# Design review: an antibody Fv against riboflavin synthase

The starting design is an antibody Fv that sits with both chains against riboflavin synthase from an unclassified Nitrososphaerota.

Target: MFTGIVEGTARVASVSAGAGDGRALRLTVELGRRAAGLRAGQSVALDGVCLTVTRRLAGGRCAFDVIGQTARLTSLGRVARGDRLNVERSMRAGARVEGHFVLGHVDGQGTVASAVRRGDETVLSIDVPARLARELPVRGSVAINGASMTVAARRGRRIRVHAIPHTLGLTNLGSLAAGDAVNVETDVLAKYALARSLPK

Starting design: VH: EVQLLESGGGLVQPGGSLRLSCAASGITFDFRDLLYWVRQAPGKGLEWIGSIDLLFEGTTYYADSAKGRFTISRDNSKNTLYLQMNSLRAEDTAVYYCARQELTRSSDSSLWGQGTLVTVSS VL: DIQMTQSPSSLSASVGDRVTITCQASESDIYSTVAWYQQKPGKAPKLLIYRASRLESGVPSRFSGSGSGTDFTLTISSLQPEDFATYYCQQLYYGDDVWITFGGGTKVEIK

The two are predicted to dock like this:
């Protein structure tokens, strides 16, 4: 369980073919000080994808296995050495939820339609699948690459979010450009509200 | 020089079989590459035949026109992609291209071979 | 099986003309991407545009792509003699399945 309050970015140190048997690739990520107290079996969100630490390595690095479905359906299948990923460690019991509840179960990818600097903010317009757009009401929450954002506007399948300077400084959202894919997770509360209203 | 080179085309009778090869030089296939075959009948458009997805230890995917008759495989030690074509029909007459698609965050580039002609006639 | 409907099937144009080619997908999907290819007689297709609007390295800036969802456009802002060719749109679906669909092609001829 996560909050969508990204703690910073971490550099991908290596990407290699997985061992097979459903494990498509292996990531080694330089978590630095954020690796303090992490052990194999614990969860970390990378660009909003919940992954399990498979091994703690020297120098604050951690290894993660990415299963085939996740590699195919999220941005993680395309990451390369040197890429920077948004990082959030899993919530402690009793922790405050400063953003919203984020499972780390990416619902799909969106495509950046535009990224426009407006003063000290960046306005991101993102095209999302129609099925996800219904779960993205204006003023509602969405996780974009694991960062909790507020939907500022929606027209059809295009949503707009505003990345403030704090978010731009801590996340990879400031490096997004038109055509870039982003991981999208809709608010779990929106999912449950829609499930009650759907025809059988 | 980085290139893909198809070979193994030629004349074959209906019902026959043919194996095409696609050899890469100047490049080694990345474990995330998508490799695929595309054909073009004389005077016609491009038709995808099938793909091999290296991420899943070579999972293969086929167009309906190829299912059950064509098999895609590869040999990593020879850096080569294969297309085995069985039960060939006159409508399989085409130039066959192989291609490699990069699928990283920074690149969706494709690399294509020059094509090899397959003629199916009696 | 997503169909890619490309139009027109052919057009005649003069050097310097603005040329627009359209492609419509039968459905939209987040795991689908659209590319544009140029093909000259006897040669392999050459990638021009990927991810609907991104210019491939080494491709002249007179080529541009636009569109999202199901409707996509290739534009040549000022047609050059070397641009007389056949153009194809392509959709790549890469998700829980893999498949590729090409449009029927557009032949651009000298008027």

All structures and binding changes here are computed, and none has been checked by experiment. Numbering runs sequentially along each chain, and binder residues are marked heavy or light.

Heavy Phe31 in CDR-H1 rests on the target's strand residues Val15, Ser16, Ala17 and Leu25. CDR-H2 meets target Arg72, while heavy Arg105 in CDR-H3 pairs with target Asp47. Light Ile30 lies against target Gln109 and Pro129, and light Arg54 pairs with target Asp180.

## Heavy Ser106→Arg

Heavy Ser106→Arg, in CDR-H3, is expected to help. Serine has no lasting contact, whereas arginine reaches target Ala80, hydrogen-bonds to the backbone of Arg81 and Gly82, and forms a salt bridge with Asp83. Its length and positive charge appear to suit this run of backbone beside an acid. The edit enters the parent sequence, the best design so far.

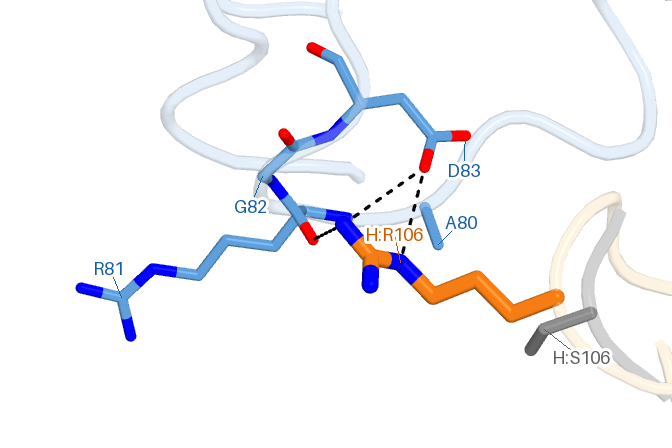
Heavy Ser106→Arg beside target Ala80, Arg81, Gly82 and Asp83, with the old side chain gray, the new one orange and the target blue. In every panel, a dashed line is a polar contact in that particular model; some don't hold up in repeat predictions, and the text doesn't count them.

## Heavy Phe31→Tyr

With heavy Phe31→Tyr, predicted affinity falls sharply. The complex cannot be modelled reliably, so the new contacts are unknown. The largely nonpolar patch around target Val15 and Leu25 may lack room or a partner for the added hydroxyl.

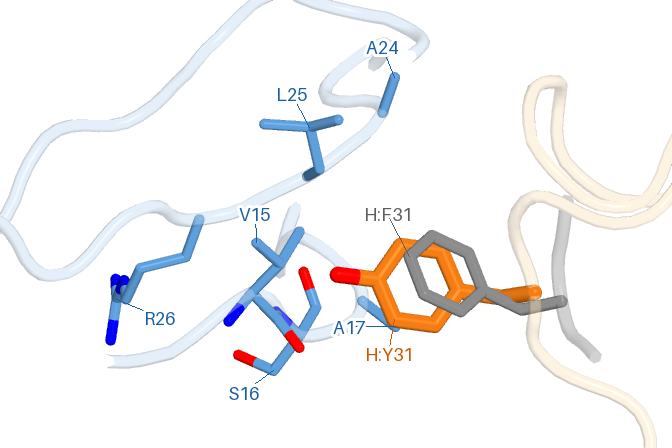
Heavy Phe31→Tyr with target Val15, Ser16, Ala17 and Leu25.

## Heavy Phe31→Leu

Heavy Phe31→Leu gives a much poorer predicted binder. Leucine keeps target Ser16 and Ala17 but loses Val15 and Leu25, and light-chain hydrogen bonds to target Arg157 and Arg158 also disappear. Hydrophobicity alone seems insufficient without the ring's reach, and phenylalanine stays.

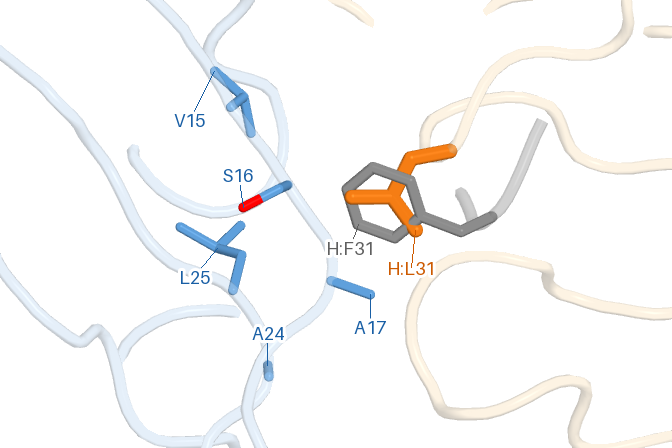
Heavy Phe31→Leu facing target Val15, Ser16, Ala17 and Leu25.

## Light Tyr94→Asp

Light Tyr94→Asp, in CDR-L3, leaves predicted affinity about level. Both side chains lie against target Arg78, and aspartate adds a salt bridge. That gain may be offset by the cost of stripping water from the charge, or by the lost hydrogen bond between light Ser68 and target Arg158. The parent sequence keeps tyrosine.

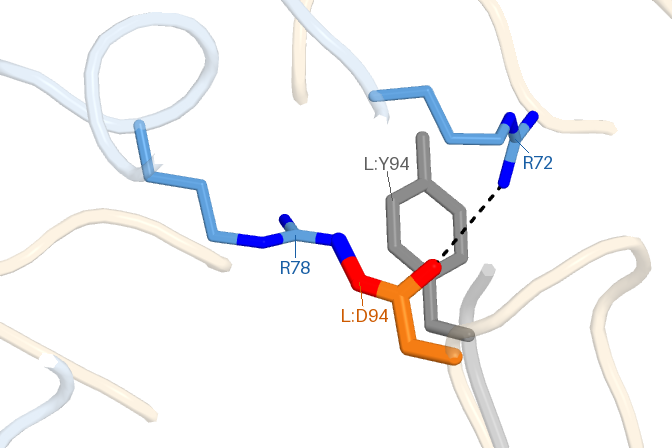
Light Tyr94→Asp near target Arg72 and Arg78.

## Light Arg54→Gln

Light Arg54→Gln, in CDR-L2, is expected to hurt. Arginine hydrogen-bonds to the backbone of target Ala178 and forms a salt bridge with Asp180, while the shorter, neutral glutamine only grazes Ala178. New heavy-chain contacts with target Arg72 apparently do not make up the loss, and the edit is dropped.

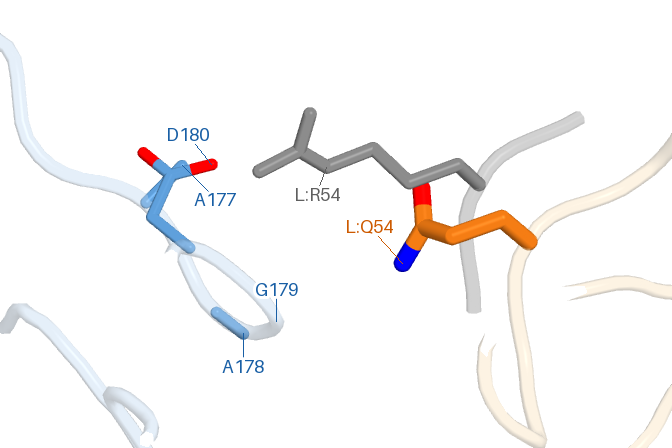
Light Arg54→Gln beside target Ala178, Gly179 and Asp180.

## Heavy Arg105→Asp

Predicted affinity decreases with heavy Arg105→Asp. Contact with target Arg78 survives, including a hydrogen bond between the backbones, but the Asp47 salt bridge, the Ser75 hydrogen bond and the Val79 contact are lost. The new carboxylate also sits near target Asp83, which probably repels it. Arginine stays.

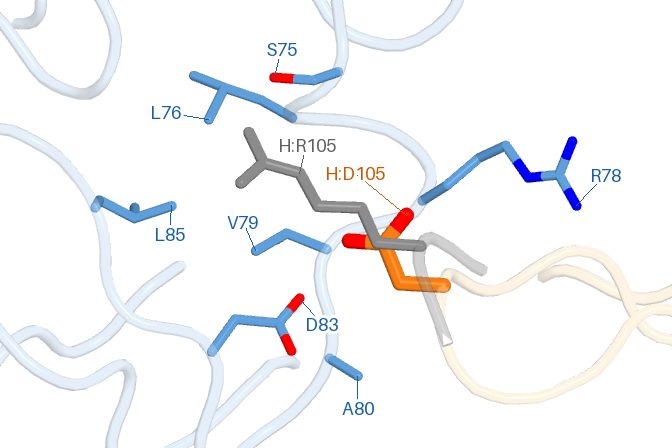
Heavy Arg105→Asp among target Ser75, Arg78, Val79 and Asp83.

## Heavy Arg105→Met

The design with heavy Arg105→Met underperforms by a wide margin in silico and is set aside. It yields no dependable placement on the target. Methionine is long and flexible, but it lacks the charged, hydrogen-donating tip that engages target Asp47 and Ser75, a plausible cause of the loss.

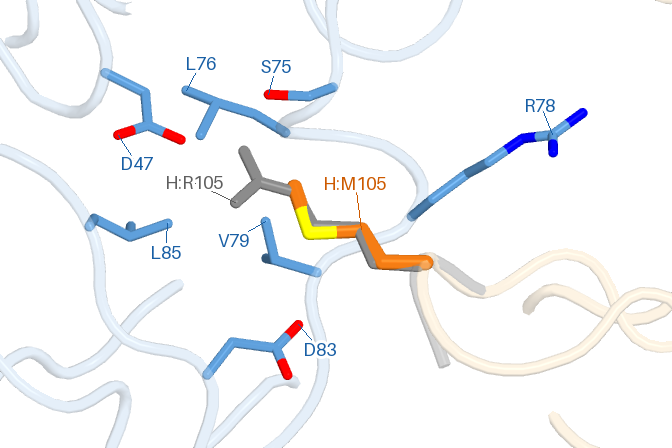
Heavy Arg105→Met with target Asp47, Ser75, Arg78 and Val79.

## Heavy Arg105→Ile

Predicted affinity falls steeply with heavy Arg105→Ile, so the parent sequence is unchanged. The modelled arrangement is again too uncertain to read, though a short, branched hydrocarbon cannot replace arginine's polar bonds. The contacts do not explain why the nonpolar replacements fare worse than aspartate.

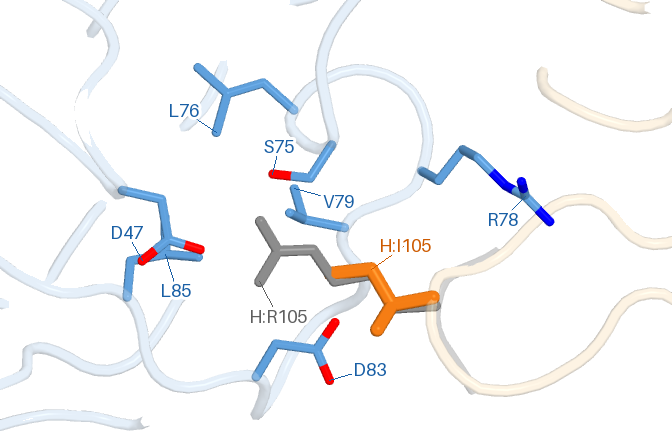
Heavy Arg105→Ile with target Asp47, Ser75, Arg78 and Val79.

## Light Tyr31→Pro

Light Tyr31→Pro, in CDR-L1, makes a better predicted binder. Tyrosine only brushes target Arg72, Leu73, Gly108, Gln109 and Arg131, and proline holds no persistent contact. Heavy Arg105 gains contact with target Asp83, but light Ser28 loses target Arg157, and light Ile30 loses target Gly110 and Pro129. These changes do not account for the improvement; proline may instead restrict the loop to a useful shape. The edit is carried forward.

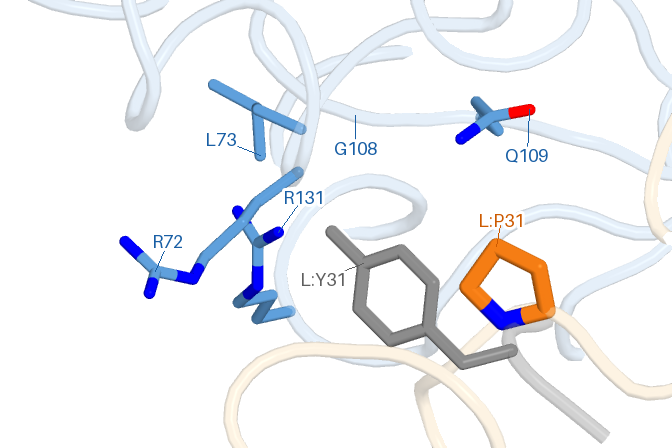
Light Tyr31→Pro near target Arg72, Leu73, Gly108, Gln109 and Arg131.

## Heavy Arg106→Tyr

Heavy Arg106→Tyr is expected to hurt considerably. Tyrosine still meets target Ala80, but it trades the Asp83 salt bridge for a hydrogen bond and loses the bond to the Gly82 backbone. Neighbouring heavy Arg105 also lets go of target Ser75 and Val79. Taken with the original serine, this suggests that charge matters here beyond size or polarity. Arginine is retained.

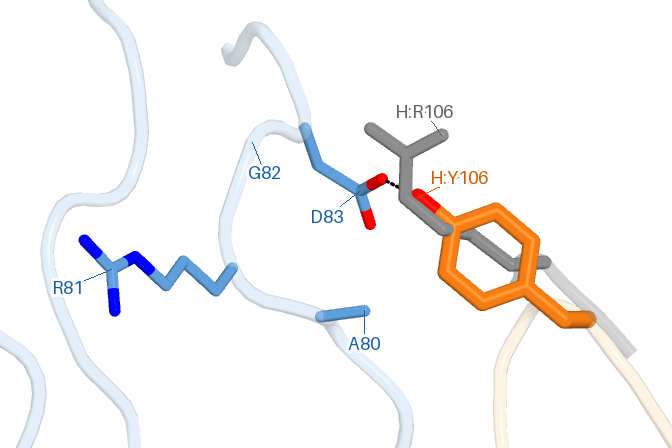
Heavy Arg106→Tyr beside target Ala80, Gly82 and Asp83.

## Heavy Arg105→Ile alongside light Pro31

On the parent sequence that now carries light Pro31, heavy Arg105→Ile gives a far poorer predicted binder and is dropped. Isoleucine lies against target Arg78 and Val79 and keeps the backbone hydrogen bond, but Asp47, Ser75 and Asp83 are lost. Heavy Arg106 also loses target Ala80 and Gly82. Nonpolar contact alone appears unable to keep CDR-H3 fully seated.

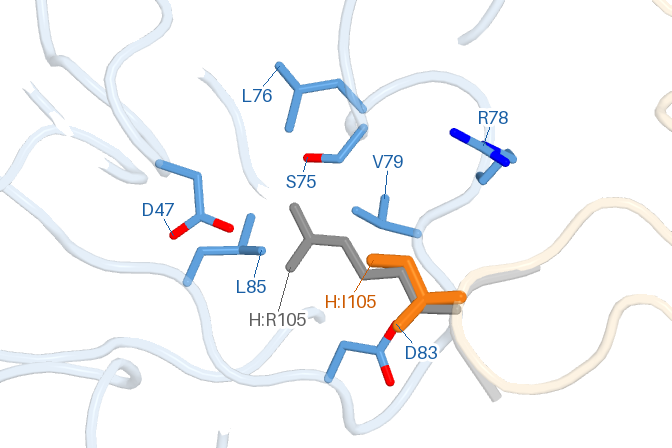
Heavy Arg105→Ile among target Asp47, Ser75, Arg78, Val79 and Asp83.

## Heavy Phe31→Pro

With heavy Phe31→Pro, predicted affinity decreases greatly. Proline touches only target Ala17, giving up Val15, Ser16 and Leu25. Heavy Arg32 and heavy Leu55 pick up target Leu25, but seemingly cannot stand in for the aromatic ring. Phenylalanine remains.

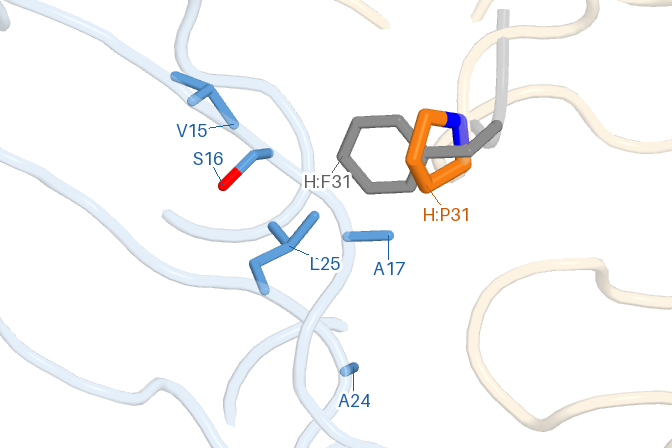
Heavy Phe31→Pro facing target Val15, Ser16, Ala17 and Leu25.

## Light Ile30→Pro

Predicted affinity rises with light Ile30→Pro. In the parent sequence, this CDR-L1 isoleucine has no stable contact, whereas proline settles against target Gly110, Asp127, Val128 and Pro129. Heavy Leu55 also gains target Gly77. Consecutive prolines plausibly stiffen the loop and present a compact ring to this surface. The edit is kept.

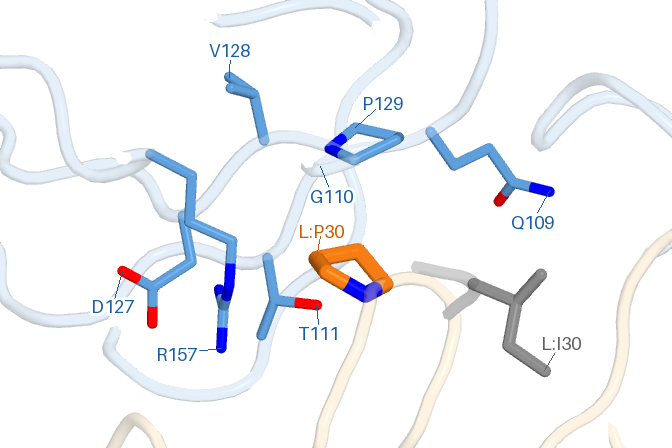
Light Ile30→Pro with target Gly110, Asp127, Val128 and Pro129.

## Light Pro31→Ser

The design with light Pro31→Ser strongly underperforms in silico. Proline now rests against target Gln109, and serine makes no lasting contact. New backbone hydrogen bonds from the light chain reach target Thr111 and Arg72, but heavy-chain contacts with target Ala24, Ser75 and Gly77 are lost. Since both tyrosine and serine trail proline, backbone restraint is a likelier explanation than small size. Proline stays.

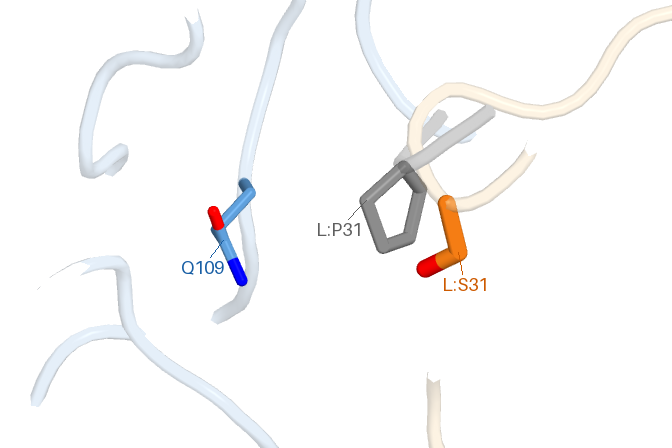
Light Pro31→Ser beside target Gln109.

## Heavy Ser106→Arg with light Ile30→Pro and Tyr31→Pro

The best design overall combines these three edits. It is a far better predicted binder than the starting design, and its interface is modelled with confidence.

Final design: VH: EVQLLESGGGLVQPGGSLRLSCAASGITFDFRDLLYWVRQAPGKGLEWIGSIDLLFEGTTYYADSAKGRFTISRDNSKNTLYLQMNSLRAEDTAVYYCARQELTRRSDSSLWGQGTLVTVSS VL: DIQMTQSPSSLSASVGDRVTITCQASESDPPSTVAWYQQKPGKAPKLLIYRASRLESGVPSRFSGSGSGTDFTLTISSLQPEDFATYYCQQLYYGDDVWITFGGGTKVEIK

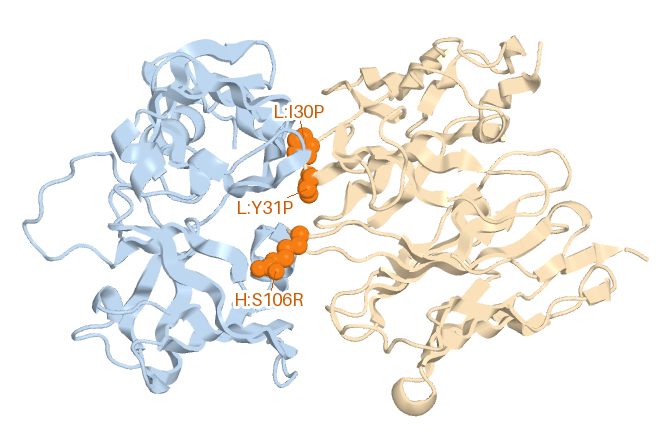
The final complex, with the target pale blue, the binder pale orange, and heavy Arg106, light Pro30 and light Pro31 as orange spheres.

On the heavy chain, the predictions favor phenylalanine at 31 to cover target Val15 and Leu25, and arginines at 105 and 106 to reach target Asp47, Asp83 and nearby polar groups. On the light chain, they favor arginine at 54 opposite target Asp180, and prolines at 30 and 31 near target Pro129 and Gln109.

They argue against removing these positive charges, shrinking or hydroxylating heavy Phe31, or loosening the backbone at light 31. An extra salt bridge need not help: aspartate at light 94 pairs with target Arg78 for no clear predicted gain.